Client: The target is the Burkholderiales protein RnfH: MAQADMVRISVCYARPDSVFLKEFDVLQGTTIAAAIVSSGVQQVCPEIDPSTMRVGIYGKLKTPDTVVRTGDRVEIYRALTADPKLARRRRVQKTRESGTREGQKWLRGGA

The starting nanobody is: QLQLVESGGGLVQPGGSLRLSCAASGFTGNNNYMAWVRQPHGKGLEYIAQISSNSKTTYYSDSVKGRFTISRDNAKNTLYLQMNSLKPEDTAMYYCAKSQEEGGRIRWYKGQGTQVTVSS

A model of the two together, with the target as the first chain:
Amino acid sequence: MAQADMVRISVCYARPDSVFLKEFDVLQGTTIAAAIVSSGVQQVCPEIDPSTMRVGIYGKLKTPDTVVRTGDRVEIYRALTADPKLARRRRVQKTRESGTREGQKWLRGGA
Amino acid sequence: QLQLVESGGGLVQPGGSLRLSCAASGFTGNNNYMAWVRQPHGKGLEYIAQISSNSKTTYYSDSVKGRFTISRDNAKNTLYLQMNSLKPEDTAMYYCAKSQEEGGRIRWYKGQGTQVTVSS
């Protein structure tokens, strides 16, 4: 059984006082929606509702079916409320998930 | 020895149903995600469904949403795909994929595939 072709991305979700940020590998062909599932962000941040969430890459809104590429930062924006000025950027408080950055980056095609 | 073995493919008429299975073995630790991807002959891979380790979180592509259901049985280390209302465009090799953390890194593995052919 061969290791699948992968791309390396990050998923980011800002709360008022903290930020979820995880770098990890996903299968080539993975969409934004699938990457968000793979990140585990919904387990840590249960307020995220996949049916209403707005998503983007580097500050640009994208459809959830957009295929990710290596280097993409997938961003989850809070659902719109009566205040349209959502605070997307907060200080990073999350300890990085181990391993996804180190030797795998150096293996390039193995990531 | 890591293994993913897909089964349940075959020839079916449009409108029919199939249930695919994937037996996973040799994986260690808590695996967060399993997925089904498919590849029509001569085309690229399409990511069609994904499920978290506790089955609470799922993803479906628009091409299969409402017709296919992903599920898993962790006691049997088995992933399933129930495919209903099959169409000729669902014809493809279907692959099971599973993640595993290795040395602080997440790696994805893909099986050998099972062929699904939808034809009258």

How does it sit?

Consultant: The structures are modeled, so read every effect on binding as a prediction rather than a measurement. Numbering runs sequentially along each chain, without an antibody scheme.

Binder Y33, Q50, T57 and Y59 gather around the target helix carrying A33, A34, V37 and S38. Binder Y47 covers target L27, G29, T30 and A34. Binder W108 lies against target strand residues M6, V26 and L27, while binder L4 and Y109 meet the target's N-terminus.

Client: Binder Q50 hydrogen-bonds to target S38 and the A34 backbone and rests against V37, which binder T58 only grazes. Rate Q50Y with T58F as positive, negative, or null for affinity.

Consultant: Negative, most likely. The prediction gives no reliable pose. Tyrosine may be too bulky against the helix, but the two changes cannot be separated.

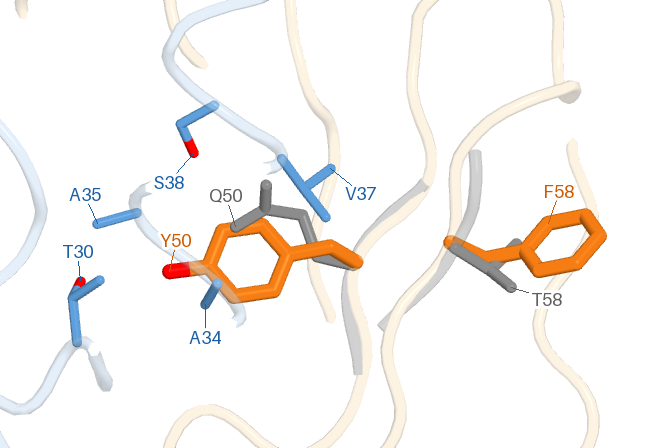
Q50Y and T58F laid onto the earlier pose, with old side chains gray, new ones orange, and target residues including A34, V37 and S38 blue. In every panel, a dashed line is a polar contact in that particular model; only those that persist from model to model count as bonds in the text.

Client: Does Q50N alone, shortening that same side chain, help or hurt?

Consultant: It is predicted to help, and joins the best design so far. N50 keeps the target A34 backbone bond and V37 contact but drops the S38 bond. Binder Y59 takes over from T57 against target V37. The shorter amide probably fits more easily beside the helix.

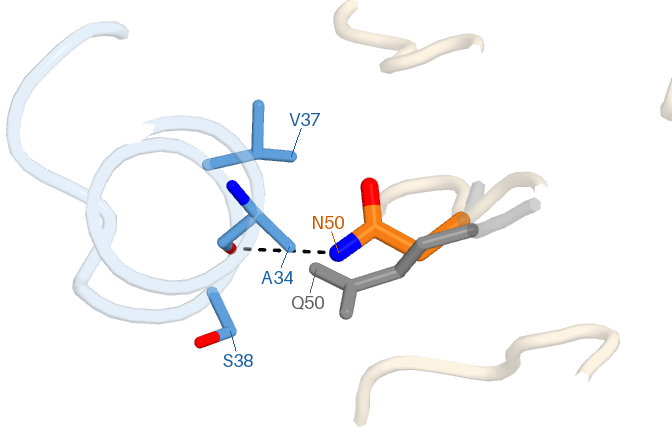
Q50N beside target A34, V37 and S38.

Client: Binder Y59 hydrogen-bonds to target T31 and covers A33, A34 and V37. Does Y59D raise, lower, or preserve binding?

Consultant: It lowers predicted binding sharply, leaving no dependable pose. Aspartate presumably cannot replace the ring's coverage, and it brings a charge to a nonpolar patch.

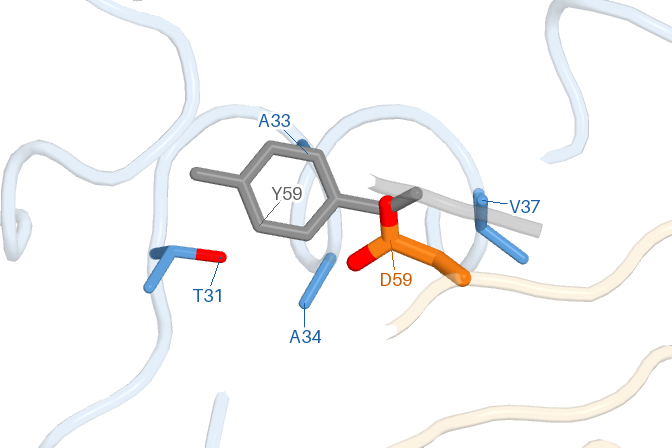
Y59D with target T31, A33, A34 and V37.

Client: Binder W108 contacts target M6, V26 and L27 and bonds to the backbones of A4 and D25. Gain, loss or no change from W108Q?

Consultant: A predicted loss. The binder's placement becomes uncertain, probably because glutamine lacks the broad indole face that covers those hydrophobic residues.

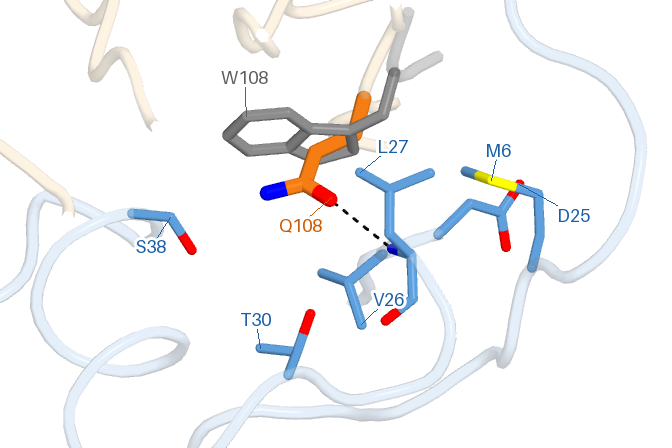
W108Q with target M6, D25, V26 and L27.

Client: Binder S52 just brushes target Q43, and binder I106 skims target M6, F24 and D25. How do you rate S52H with I106K?

Consultant: Strongly negative, by prediction, with no convincing pose. Such light contacts hardly explain it, though added bulk or charge may be poorly tolerated.

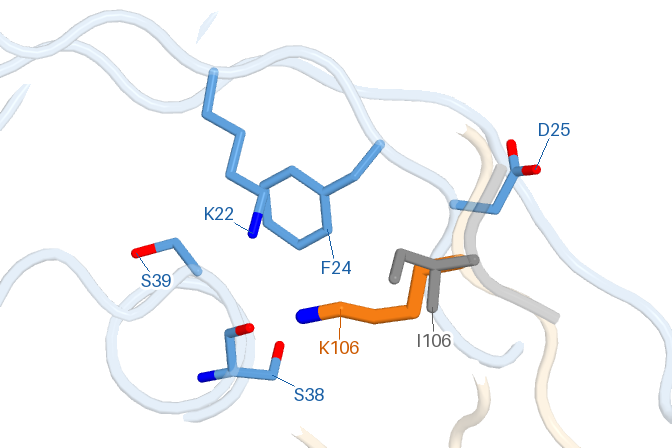
I106K laid onto the earlier pose near target K22, F24 and D25.

Client: Binder W108 covers the target's strand patch, and binder Y109 leans on target M1 and Q3. Does W108L with Y109Q help or hurt?

Consultant: It hurts badly in the prediction, and no clear binding arrangement emerges. Removing two neighboring aromatics probably strips away too much contact surface.

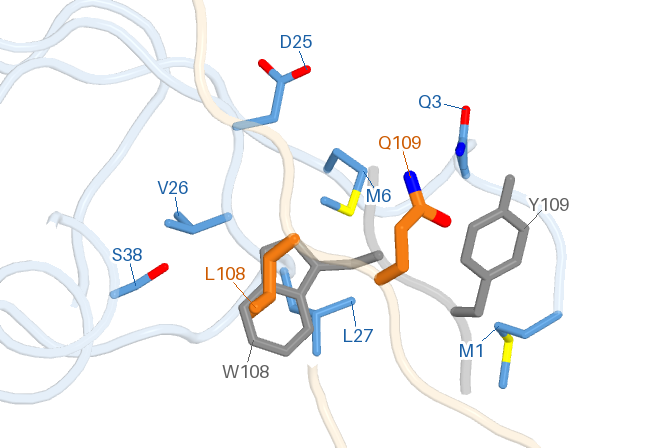
W108L and Y109Q with target M1, Q3, M6, V26 and L27.

Client: Binder T57 touches target Q42, while binder R105 forms a salt bridge with target D25, near the like-charged R8. What does T57L with R105S do to binding?

Consultant: It is expected to lower it. L57 still touches target Q42 and binder N50 gains a bond to target S38, but S105 finds no lasting partner. The missing salt bridge may matter, though leucine could share the blame.

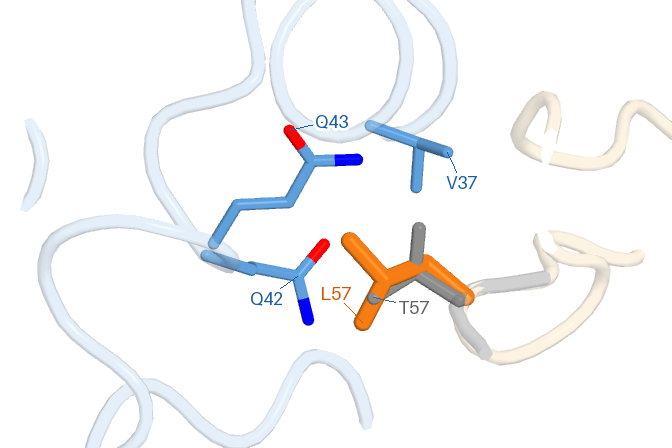
T57L near target V37, Q42 and Q43.

Client: Binder T57 again starts against target Q42, with binder T58 grazing target V37. Gain, loss or no change from T57Y with T58V?

Consultant: A large predicted gain, and both changes carry forward. Y57 lies along target Q42 and Q43 and bonds to the Q42 backbone. Binder Y33 gains a bond to target Q43, while binder Y59 leaves target V37. V58 remains marginal, so tyrosine's reach is a plausible explanation, although neither change is isolated.

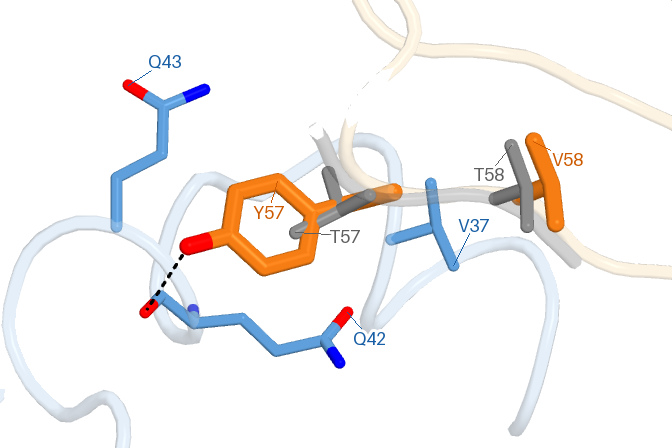
T57Y and T58V near target V37, Q42 and Q43.

Client: Binder N50 now nestles against target A34 and V37, bonding to the A34 backbone. Rate N50Q for affinity.

Consultant: Strongly negative, the prediction says. Q50 keeps the bond but loses the packing. Binder Y57 loses its bond to target Q42, although binder Y33 gains one to the target V37 backbone. The extra methylene may disturb how neighboring residues settle on the helix.

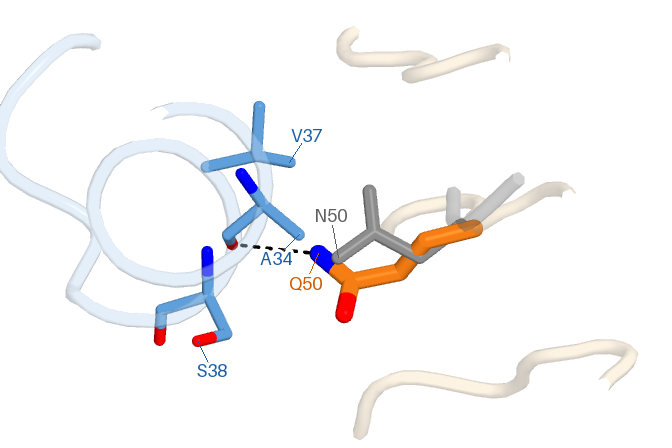
N50Q beside target A34, V37 and S38.

Client: Binder V58 scarcely reaches target V37, and binder R107 touches and hydrogen-bonds to target Q3. Does V58Y with R107S help or hurt?

Consultant: It helps predicted binding, and both enter the best design so far. Y58 still only skims target V37, and S107 keeps both interactions with target Q3. The contacts do not explain the improvement.

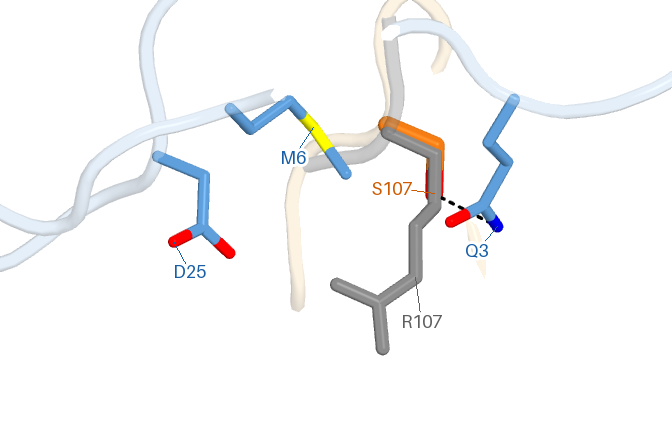
R107S near target Q3, M6 and D25.

Client: Binder N50 holds target A34 and V37, and binder W108 covers target M6, V26 and L27. Does N50T with W108M raise, lower, or preserve binding?

Consultant: It lowers modeled binding greatly. T50 retains only target V37, and M108 only target M6 and L27, so both positions lose their backbone bonds. Binder Y33 and S107 also lose hydrogen bonds, and binder L4 leaves target M1. Weakening two anchors together seems to loosen the wider interface.

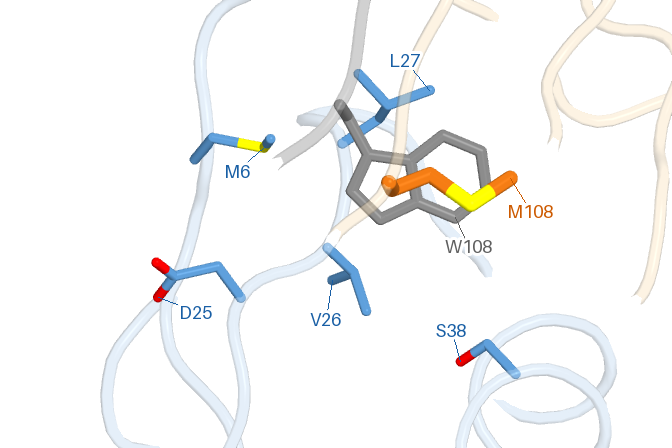
W108M with target M6, D25, V26 and L27.

Client: Binder Y59 now bonds to target T31 and D65 and covers T31, A33 and A34, while binder R105 no longer has a stable partner. Gain, loss or no change from Y59L with R105F?

Consultant: A large computed loss. L59 touches target A33, A34 and V37 but makes neither bond, and F105 stays unengaged. Binder N50, S107 and Y109 each lose some packing. This suggests that hydrophobicity alone is insufficient at 59, though F105 may contribute.

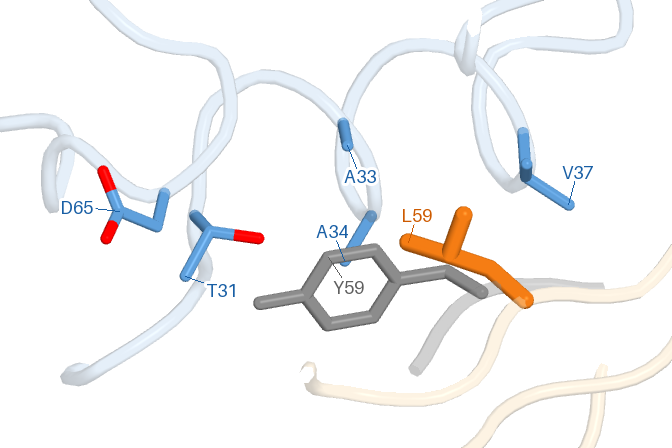
Y59L with target T31, A33, A34, V37 and D65.

Client: Binder N50 bonds to the target A34 backbone, and binder S107 to target Q3. Rate N50F with S107L.

Consultant: Most likely very negative for predicted affinity. F50 rests on target V37 and S38, L107 on target M6, and both bonds disappear. Binder Y33 loses its bond to target Q43, and binder Y59 its packing against target T31. The new nonpolar contacts apparently cannot compensate.

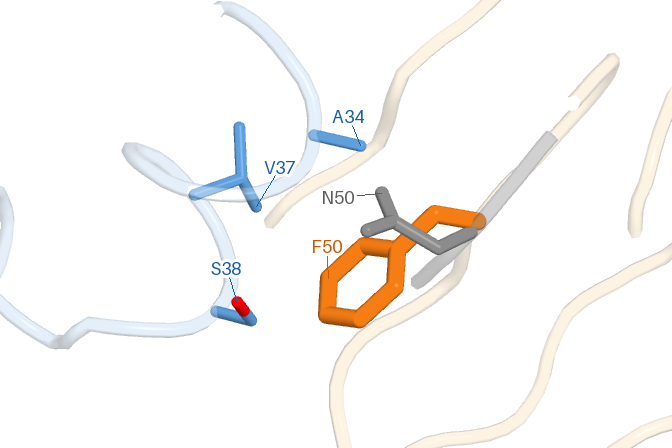
N50F beside target A34, V37 and S38.

Client: Binder Y33 lies over target V37 and S38 and bonds to Q43, while binder I106 brushes target M6 and D25. Does Y33H with I106Q help or hurt?

Consultant: It is predicted to hurt considerably. H33 touches target S38 and bonds to its backbone but gives up V37 and Q43. Q106 stays peripheral, and binder Y59 loses its bond to target T31. The smaller ring may span too little of the helix.

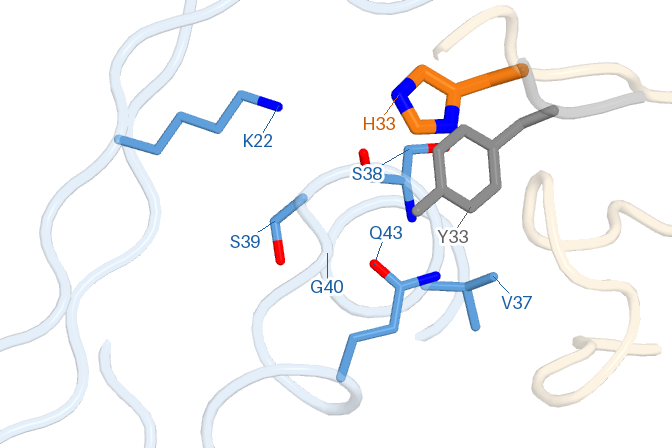
Y33H near target V37, S38 and Q43.

Client: Binder Y33 and N50 both touch target V37, bonding to Q43 and A34 respectively. What does Y33S with N50S do to binding?

Consultant: It lowers it steeply in the prediction. S33 hardly reaches target S38, and S50 only grazes target V37. Serine can form hydrogen bonds, but it seems too short to make them here.

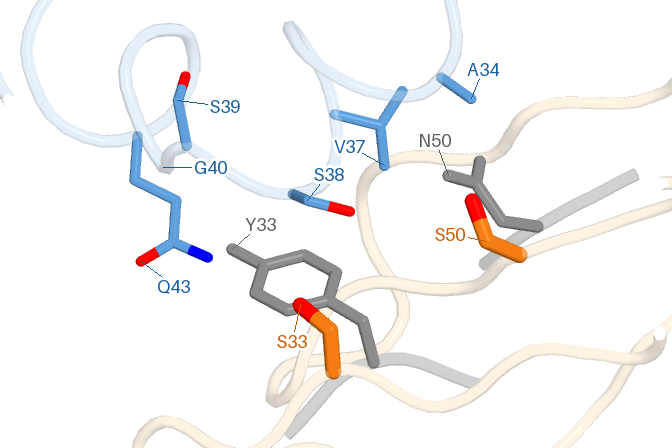
Y33S and N50S near target A34, V37, S38 and Q43.

Client: Binder Y33 spans target V37, S38 and Q43, whereas binder Y58 only skims target V37. Gain, loss or no change from Y33N with Y58I?

Consultant: An expected loss. N33 touches target S38 and bonds to its backbone, binder N50 also bonds to that serine, and I58 remains marginal. Losing the ring's contacts with target V37 and Q43 probably outweighs those additions.

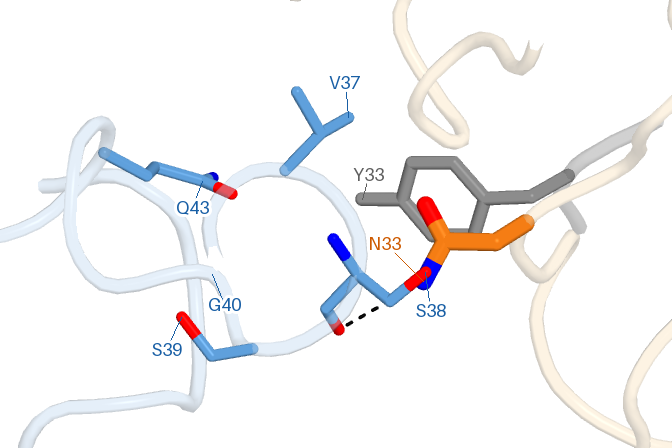
Y33N near target V37, S38 and Q43.

Client: Binder Y33 bonds to target Q43, and binder Y57 now simply lies against target Q42 and Q43. Rate Y33R with Y57F.

Consultant: Strongly negative, as modeled. F57 keeps that packing. R33 touches target V37 and S38 and bonds to the V37 backbone instead of Q43, while binder N50 trades target A34 for S38. Arginine may be unsettling its neighbor, but the paired change leaves that uncertain.

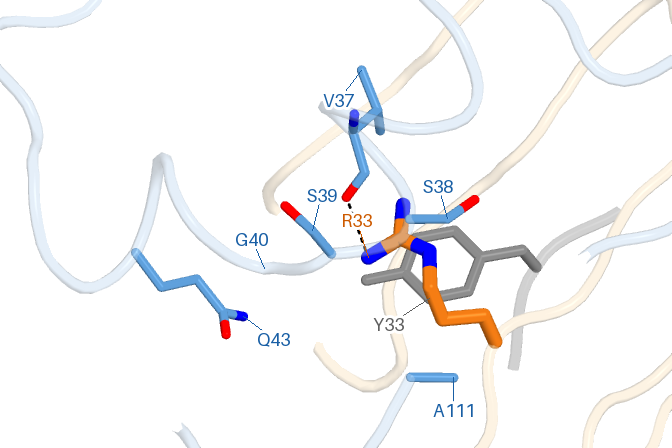
Y33R near target V37, S38 and Q43.

Client: Does Y33N alone, replacing the ring over target V37, S38 and Q43, help or hurt?

Consultant: It hurts predicted binding. Binder N33 and N50 again bond to target S38, while position 33 loses target V37 and Q43. The cost here belongs to this one change, and probably reflects asparagine's shorter reach.

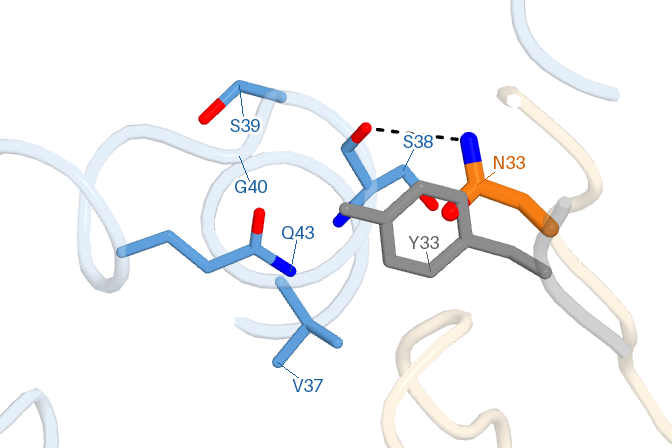
Y33N with target V37, S38, S39, G40 and Q43.

Client: Which design comes out best overall?

Consultant: The one carrying Q50N, T57Y, T58Y and R107S, which is predicted to bind far better than the start and has a confidently modeled interface: QLQLVESGGGLVQPGGSLRLSCAASGFTGNNNYMAWVRQPHGKGLEYIANISSNSKYYYYSDSVKGRFTISRDNAKNTLYLQMNSLKPEDTAMYYCAKSQEEGGRISWYKGQGTQVTVSS

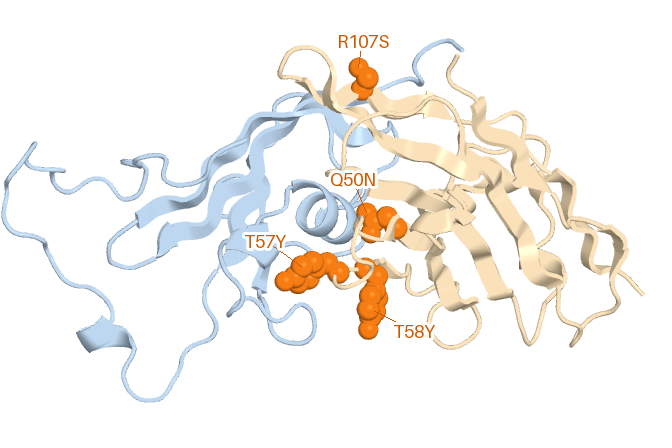
The final complex, with the target pale blue, the binder pale orange, and side chains that differ from the start as orange spheres.

Client: What does this target want from a binder?

Consultant: Along the target helix, the predictions favor tyrosines around a compact amide. Binder Y33 spans target V37, S38 and Q43, and binder Y59 covers target A33 and A34 while bonding to T31 and D65. Binder Y57 lies along target Q42 and Q43, although its benefit appears only in a paired change. At binder position 50, asparagine is favored over glutamine for bonding to the target A34 backbone while staying closely packed.

At the target strands, they favor binder W108, which combines a broad hydrophobic face with backbone hydrogen bonds. Binder Y109 and S107 meet the target's N-terminus, and binder Y47 bridges strand and helix, though it is never varied. The separate value of binder Y58 and S107 remains unresolved.

The predictions discourage shrinking the aromatics at binder positions 33, 59 and 108, putting a negative charge at 59, or enlarging 50. They also warn against chasing extra hydrogen bonds to target S38, which repeatedly appear in variants predicted to bind more weakly.